The binder covers a face of β-strands and an adjoining loop on an Ig-like C2-type domain of the human macrophage colony-stimulating factor 1 receptor. This surface mixes aromatic and aliphatic side chains with small polar groups and arginines.

The target sequence is: AYLNLSSEQNLIQEVTVGEGLNLKVMVEAYPGLQGFNWTYLGPFSDHQPEPKLANATTKDTYRHTFTLSLPRLKPSEAGRYSFLARNPGGWRALTFELTLR

The starting binder, a nanobody, is: QVQLVESGGGLVQAGGSLRLSCAASGRTFSEYTMGWFRQAPGKEREFVAVVFPGGGDTDYAHSVKGRFTISRDNAKNTVYLQMNSLKPEDTAVYYCAVIEPSGIGFGYIYWGQGTQVTVSS

Modelled complex:
């Protein structure tokens, strides 16, 4: 069993308020995924953001791209975002940190 | 409905240590992401540490990395925060948090009632 998470983006990014941003995680998993989610960890808001466009593009049963869209970044949406995935092999997480420019 | 009970807070001198505990209800504790947040007077609640399911992956706020250690005991449904080398700026109410996976988007966060940590100079 395997579960690998990666991103072509820098995990620590400087971002600009008012601009759109997509966070993308590439997942390779065998056996296939049993679950996944995004989490906002702060610090600029102690509430989860309103649901954003989160989608997956599947190349095959074992490869997915997950995208979290922040179409007009607010200051309160800077900070840490984690993507968590699981399969029979275990759990893996990938965390992005968005710092305001 | 998840219930969270924090304990272990108190008054400690700078340089000292405390260990916070958070007991969680629920039969699927091992599948939860668990974390600690804190709120100082007059400030917004901020992230301190997170431990993901599977017991391996963690992440920390920059201000506590190297001093604080988060851990979990799935047999006891408990998450811990070992706080070493405490500073007066660590003074805050510390909240345990659990994030339930939703499967399609952001997980839902449940908060405990908090435990006070006061670090005197």
């Amino acid at each position: 069993a395997y579960l690998n998470l990666s991103s072509e983006q820098n995990l620590i990014q400087e971002v600009t308020v008012g601009e759109g941003l997509n966070l993308k995680v590439m997942v390779e998993a065998y056996p296939g995924l049993q679950g996944f989610n995004w989490t906002y960890l702060g610090p600029f808001s102690d509430h989860q953001p309103e649901p954003k466009l989160a989608n997956a593009t599947t190349k095959d049963t074992y490869r997915h791209t997950f995208t979290l869209s922040l179409p007009r970044l607010k200051p309160s949406e800077a900070g840490r975002y984690s993507f968590l995935a699981r399969n029979p092999g275990g759990w893996r997480a990938l965390t992005f940190e968005l710092t305001l420019r | 409905q998840v219930q969270l009970v924090e304990s272990g807070g108190g008054l400690v001198q700078a340089g000292g240590s405390l260990r916070l505990s958070c007991a969680a209800s629920g039969r699927t504790f091992s599948e939860y992401t668990m974390g600690w947040f804190r709120q100082a007077p007059g400030k917004e609640r901020e992230f301190v540490a997170v431990v993901f399911p599977g017991g391996g992956d963690t992440d920390y706020a920059h201000s506590v990395k190297g001093r604080f250690t988060i851990s979990r005991d799935n047999a006891k449904n408990t998450v811990y925060l070992q706080m070493n080398s405490l500073k007066p700026e660590d003074t805050a109410v510390y909240y345990c948090a659990v994030i339930e996976p939703s499967g399609i988007g952001f997980g839902y966060i449940y908060w405990g009632q908090g435990t006070q940590v006061t670090v005197s100079s």

All structures and outcomes here come from computation, not laboratory measurement. Nanobody numbering is sequential rather than following an antibody scheme. Each variant mutates the best design so far and is compared with it.

Problem: Is predicted binding gained or reduced by mutating phenylalanine 52 to threonine?

Solution: Greatly reduced. In the binder's CDR2 loop, Phe52 rests against target Ser82, Leu84 and Ala93. Threonine is probably too small to cover this patch, and the variant cannot be placed reliably.

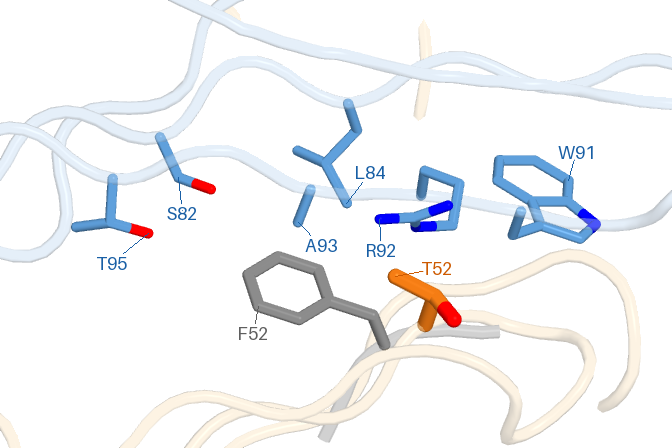
Phenylalanine 52 (gray) to threonine (orange), with target residues including Ser82, Leu84 and Ala93 in blue. These views use one predicted model apiece and draw its polar contacts as dashes; a bond that most other predictions lack is treated as absent in the text.

Problem: After glycine 55 to serine and phenylalanine 106 to valine, does predicted binding go down?

Solution: Yes, and the pose becomes uncertain. Binder Gly55 has no lasting contact, whereas Phe106 in CDR3 nestles among target Trp38, Thr39, Tyr40, Pro49, Leu68 and Tyr81. Losing that ring is the likelier cause, though this pair cannot establish it.

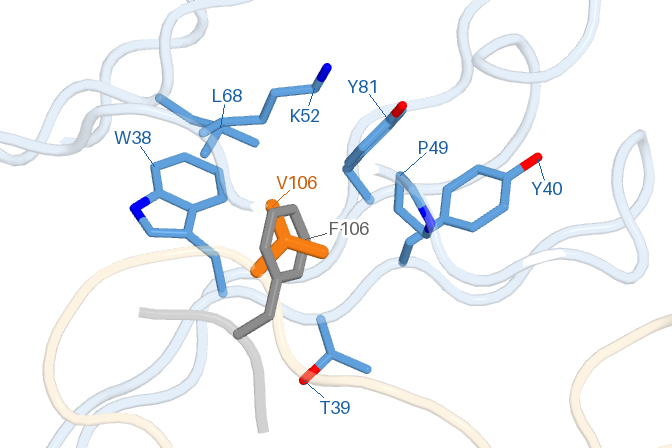
Phenylalanine 106 to valine, beside target Trp38, Tyr40 and Tyr81.

Problem: True or false: tyrosine 108 to phenylalanine strengthens predicted binding.

Solution: False; it is essentially unchanged. Neither ring at this CDR3 position steadily touches the target, so the hydroxyl seems to matter little in this design. Tyrosine stays.

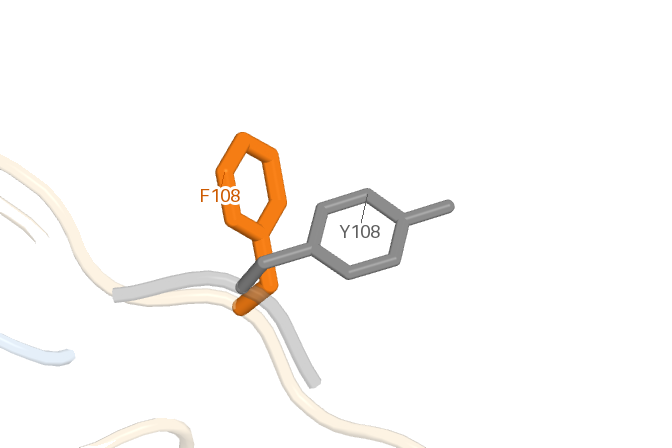
Tyrosine 108 to phenylalanine, with no target residue near enough to draw.

Problem: Does modelled binding get worse or better with aspartate 59 to methionine and glycine 103 to serine?

Solution: Much worse, most likely. Binder Asp59 in CDR2 forms a salt bridge with target Arg80, while Gly103 in CDR3 only grazes target Phe36. No dependable pose emerges, plausibly because methionine cannot pair charges, although the mutations are not separated.

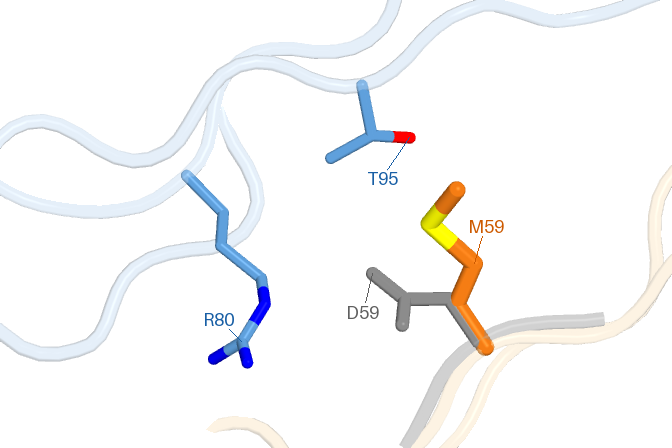
Aspartate 59 to methionine, overlaid on the earlier pose near target Arg80 and Thr95.

Problem: Is computed binding gained or reduced with glycine 103 to methionine?

Solution: Neither; it is about the same. Methionine, like glycine, merely brushes target Phe36, apparently finding no pocket for its extra length. Glycine stays.

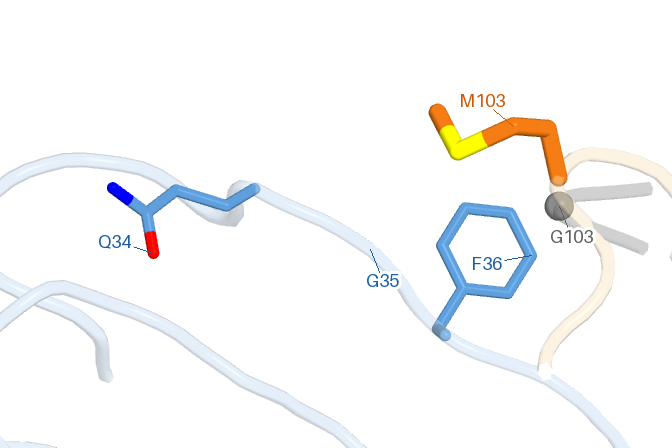
Glycine 103 to methionine, near target Gln34, Gly35 and Phe36.

Problem: After isoleucine 99 to asparagine, does predicted binding fall?

Solution: No, it rises instead. Isoleucine in CDR3 lies against target Thr39; asparagine keeps that contact and adds a hydrogen bond, suggesting that an amide better suits this polar neighbour. Binder Tyr108 also reaches target Gln48, while framework contacts from Phe47 to target Leu41 and from Tyr60 to target Arg80 disappear. The mutation is carried forward.

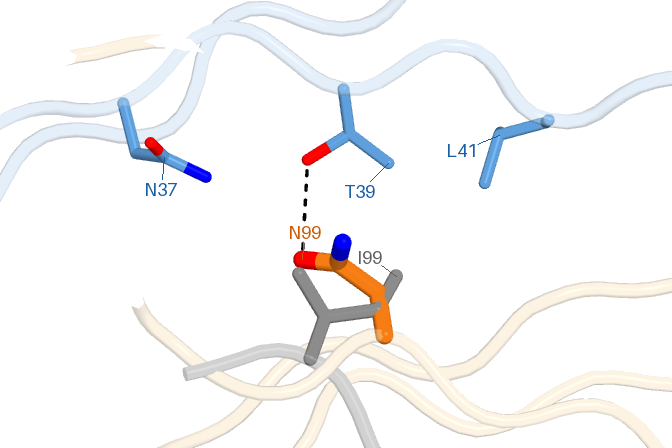
Isoleucine 99 to asparagine, beside target Asn37, Thr39 and Leu41.

Problem: True or false: in this new background, tyrosine 108 to phenylalanine strengthens predicted binding.

Solution: False; it weakens. The ring trades target Gln48 for Leu41, framework contacts rearrange, and binder Asn99 loses its packing against target Thr39. A previously neutral mutation now has a cost, perhaps because the tyrosine has acquired a partner.

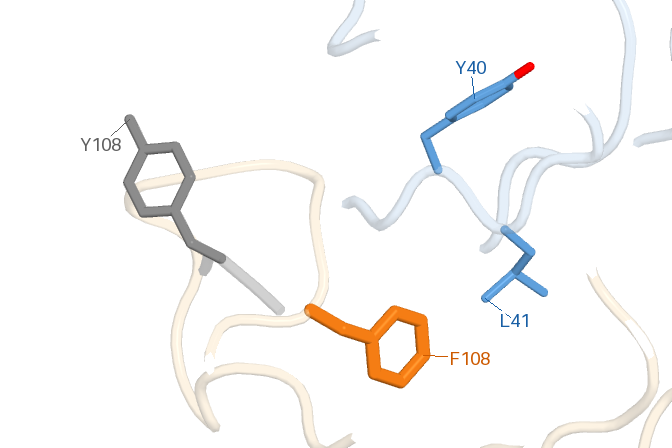
Tyrosine 108 to phenylalanine near target Tyr40 and Leu41, with the old binder overlaid on the new pose.

Problem: Is modelled binding worse or better with phenylalanine 106 to valine alone?

Solution: Worse, most likely. Valine retains much of the hydrophobic cluster but misses target Trp38 and Pro51. The backbone hydrogen bond to target Asn37 goes, as does binder Gly105's to target Trp38. New contacts elsewhere apparently cannot replace the ring's reach.

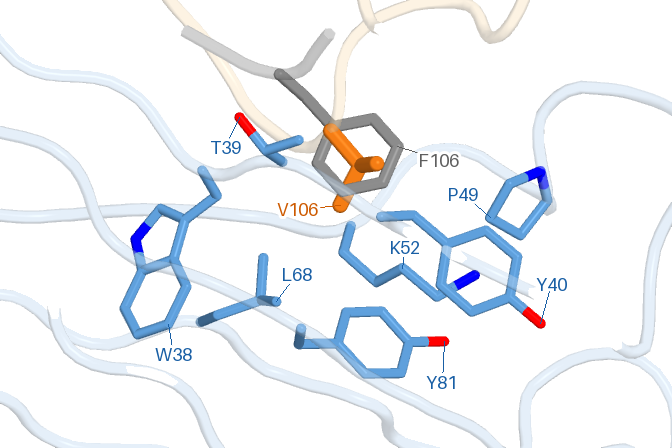
Phenylalanine 106 to valine, among target Trp38, Tyr40, Pro49 and Leu68.

Problem: Is predicted binding gained or reduced with phenylalanine 52 to asparagine and proline 53 to valine?

Solution: Sharply reduced. The original CDR2 pair covers target Ser82, Leu84, Trp91 and Ala93, and the variant finds no convincing placement. Lost aromatic surface, altered loop shape or both could be responsible.

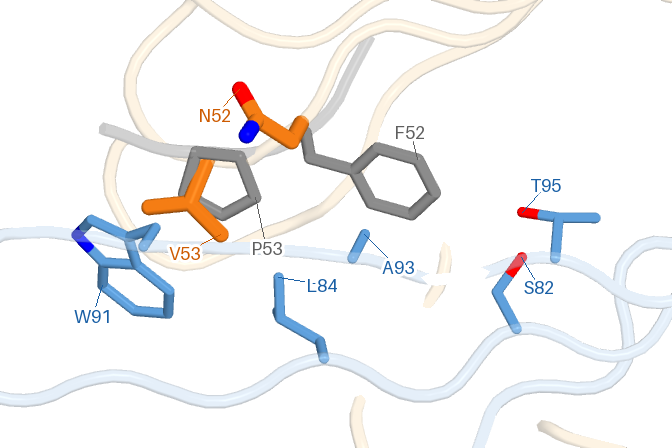
Phenylalanine 52 to asparagine and proline 53 to valine, overlaid on the earlier pose near target Leu84 and Trp91.

Problem: After glycine 105 to phenylalanine, does computed binding go down?

Solution: Yes, it does. The new CDR3 ring touches target Pro51, but binder positions 105 and 107 both lose their hydrogen bonds to the backbone of target Trp38. Backbone pairing appears to be worth more than the added packing.

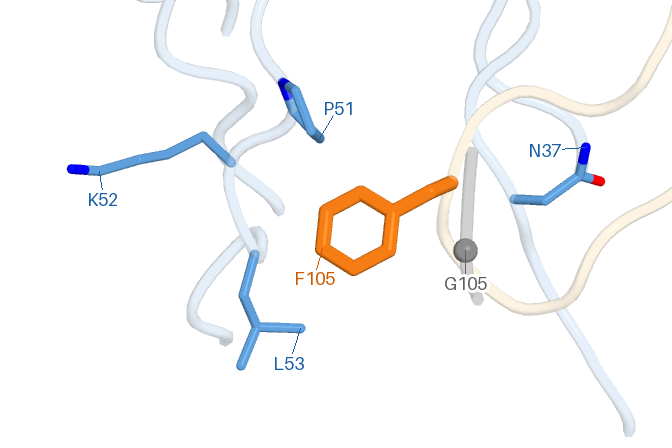
Glycine 105 to phenylalanine, near target Asn37, Pro51 and Leu53.

Problem: True or false: threonine 58 to isoleucine with isoleucine 109 to leucine strengthens predicted binding.

Solution: True, it improves. Position 58 in CDR2 has no steady contact before or after. In CDR3, position 109 stays against target Leu41 but gives up a backbone hydrogen bond to target Gln48. Binder Gly107 and Tyr108 gain hydrogen bonds to the target backbone at Tyr40 and Pro49, respectively, and binder Asp57 meets target Ala93. The loops may be settling more snugly, though neither mutation can take sole credit. Both are kept.

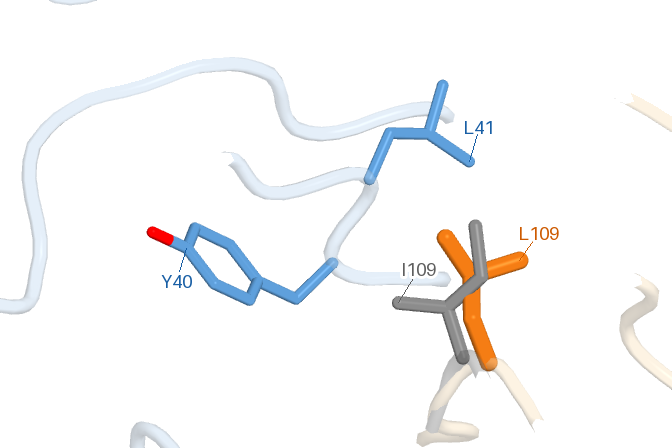
Isoleucine 109 to leucine, beside target Tyr40 and Leu41.

Problem: Does modelled binding get worse or better with phenylalanine 106 to glutamine and tyrosine 108 to proline?

Solution: Far worse, most likely. The binder adopts a different pose, with glutamine away from the hydrophobic cluster and beside target Leu5, Ala93 and Leu94. Proline keeps none of tyrosine's contacts with target Gln48 and Pro49. Either mutation could unseat CDR3.

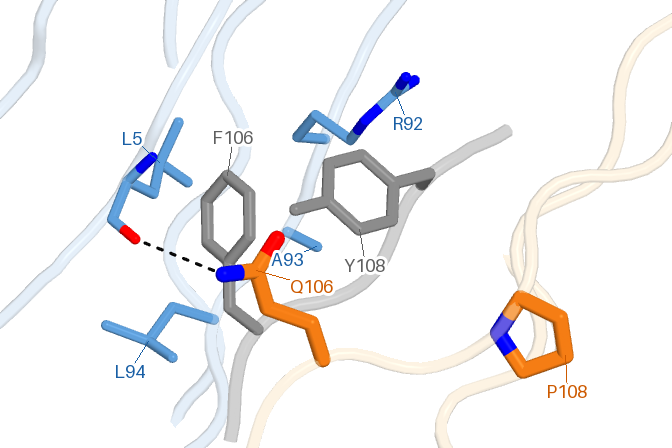
Phenylalanine 106 to glutamine and tyrosine 108 to proline, with target Leu5, Ala93 and Leu94 and the old binder overlaid on the new pose.

Problem: Is predicted binding gained or reduced with phenylalanine 52 to tryptophan?

Solution: Greatly reduced, leaving no trustworthy pose. Tryptophan is aromatic but may be too bulky for the space over target Ser82, Leu84 and Ala93. Together with the threonine result, this suggests a site that is selective about size and shape.

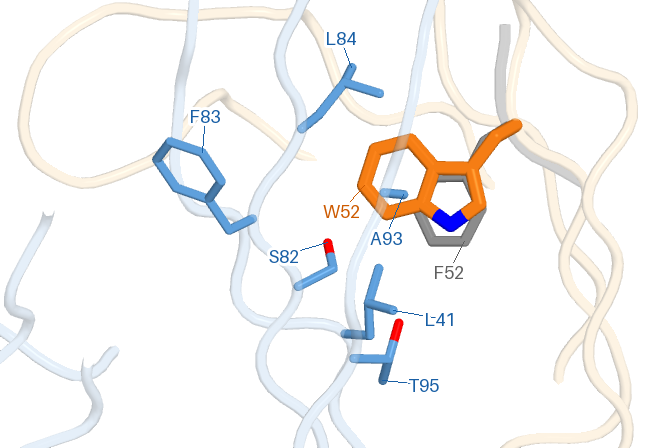
Phenylalanine 52 to tryptophan, overlaid on the earlier pose near target Ser82, Leu84 and Ala93.

Problem: After proline 101 to phenylalanine, does predicted binding drop?

Solution: No, it rises substantially. Proline at this CDR3 position has no stable partner, whereas phenylalanine spreads across target Gly35, Phe36, Asn37, Leu84 and Trp91. Binder Ile104 also gains a backbone hydrogen bond with target Phe36. The ring probably buries nonpolar surface that was left uncovered. This variant becomes the best design so far.

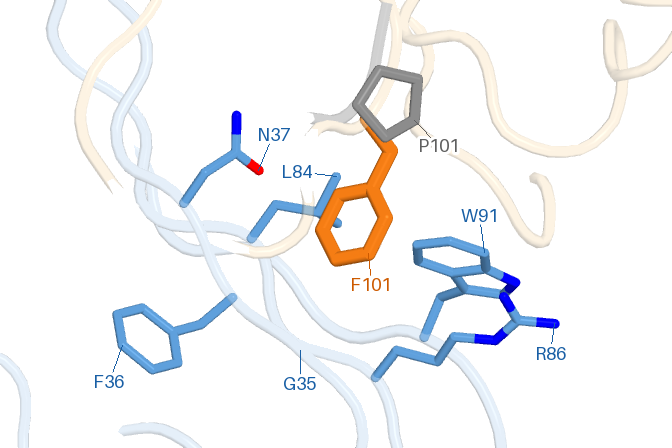
Proline 101 to phenylalanine, among target Phe36, Asn37, Leu84 and Trp91.

Problem: True or false: phenylalanine 101 to aspartate strengthens computed binding.

Solution: False; it becomes much weaker. Aspartate holds none of the ring's contacts, the pose shifts, and hydrogen bonds to target Thr39 and Phe36 are lost elsewhere. A short, charged side chain seems poorly matched to the patch around target Leu84 and Trp91.

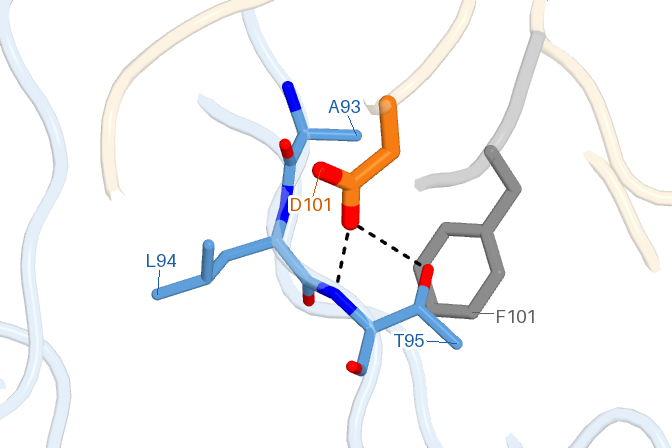
Phenylalanine 101 to aspartate near target Ala93, Leu94 and Thr95, with the old binder overlaid on the new pose.

Problem: Is modelled binding worse or better with tyrosine 108 to glutamate?

Solution: Worse, most likely. Glutamate still touches target Gln48 but loses both the packing and the hydrogen bond with target Pro49. Binder Gly107 also stops pairing with target Tyr40, so tyrosine may help position the neighbouring backbone.

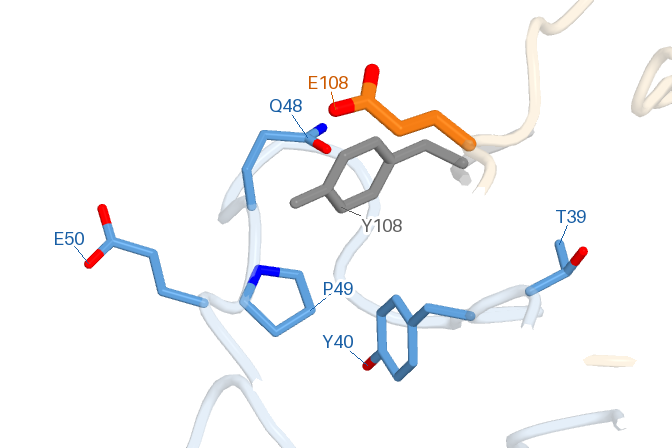
Tyrosine 108 to glutamate, near target Tyr40, Gln48 and Pro49.

Problem: Is predicted binding gained or reduced with aspartate 59 to serine and glycine 105 to valine?

Solution: Reduced. Serine forfeits the salt bridge to target Arg80. Valine preserves the backbone bond with target Trp38, but binder Gly103 and Ile104 lose theirs with target Phe36. Lost charge pairing and a crowded loop could both contribute.

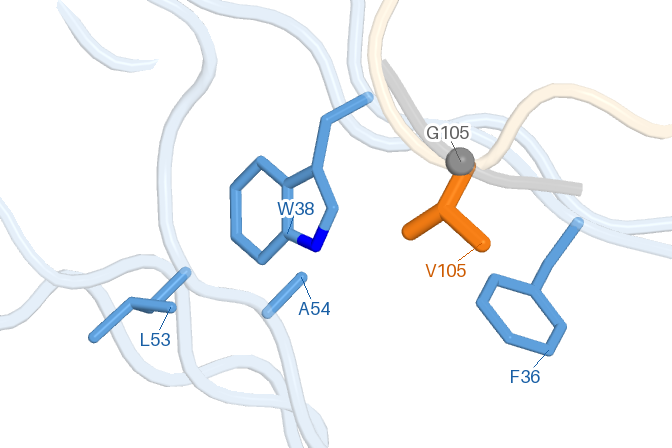
Glycine 105 to valine, beside target Phe36, Trp38 and Leu53.

Problem: After phenylalanine 106 to aspartate, does computed binding go down?

Solution: Yes, steeply. Of the whole cluster around the ring, aspartate only skims target Trp38, and neighbouring backbone bonds to target Phe36, Trp38 and Tyr40 break. Burying a charge among hydrophobic residues is costly, which probably pulls the loop away.

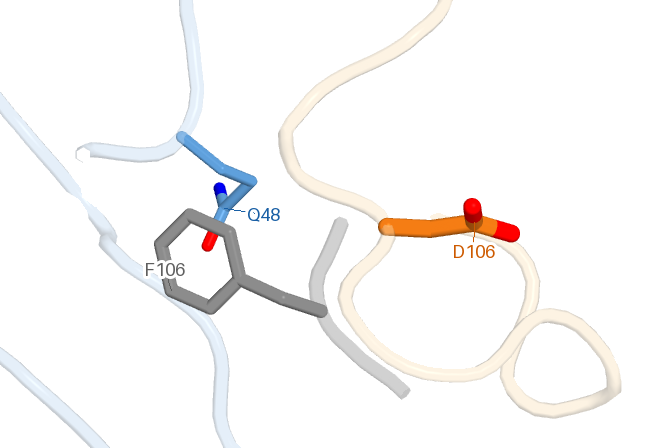
Phenylalanine 106 to aspartate near target Gln48, with the old binder overlaid on the new pose.

Problem: True or false: glycine 103 to proline strengthens predicted binding.

Solution: False; it is essentially unchanged. Proline loses glycine's backbone bond with target Phe36 and sits lightly against target Gly35 and Phe36. A new backbone hydrogen bond from binder Ser102 to target Asn37 may compensate. Glycine is retained.

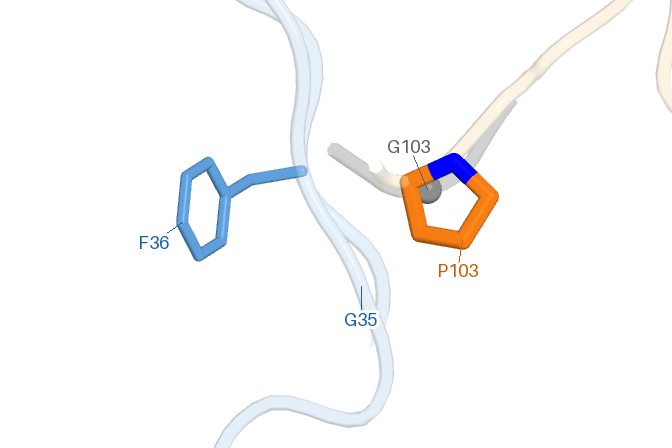
Glycine 103 to proline, beside target Gly35 and Phe36.

The best design overall is predicted to bind far better than the start. It carries threonine 58 to isoleucine, isoleucine 99 to asparagine, proline 101 to phenylalanine and isoleucine 109 to leucine.

Its sequence is: QVQLVESGGGLVQAGGSLRLSCAASGRTFSEYTMGWFRQAPGKEREFVAVVFPGGGDIDYAHSVKGRFTISRDNAKNTVYLQMNSLKPEDTAVYYCAVNEFSGIGFGYLYWGQGTQVTVSS

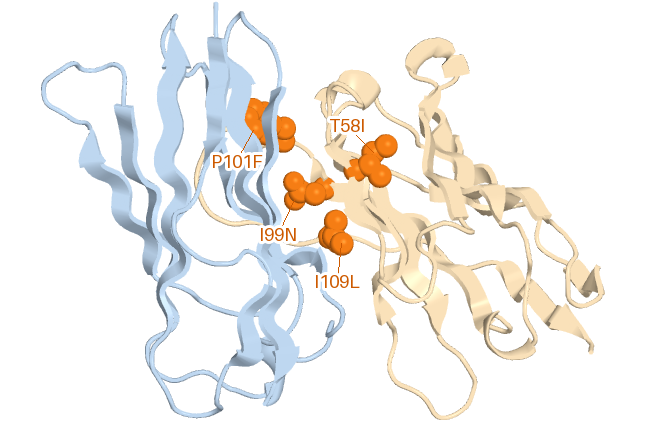
The final complex, with the target pale blue, the binder pale orange and side chains that differ from the start as orange spheres.

For this target, the predictions favor three binder phenylalanines: Phe52 over target Ser82, Leu84 and Ala93; Phe101 between target Phe36, Leu84 and Trp91; and Phe106 in the cluster around target Trp38 and Tyr40. Polar partners complete the fit, with binder Asn99 bonding to target Thr39 and binder Tyr108 to the backbone of target Pro49. An acidic residue at binder position 59 appears useful opposite target Arg80, although it is only changed alongside other mutations. Binder Ile58 and Leu109 are favored as a pair.

The models also favor a CDR3 backbone lying along target Phe36, Trp38 and Tyr40, with glycine at binder position 105, while position 103 is more tolerant. They argue against shrinking or enlarging binder Phe52, shrinking Phe106, adding bulk at 105, and placing acidic side chains at 101, 106 or 108.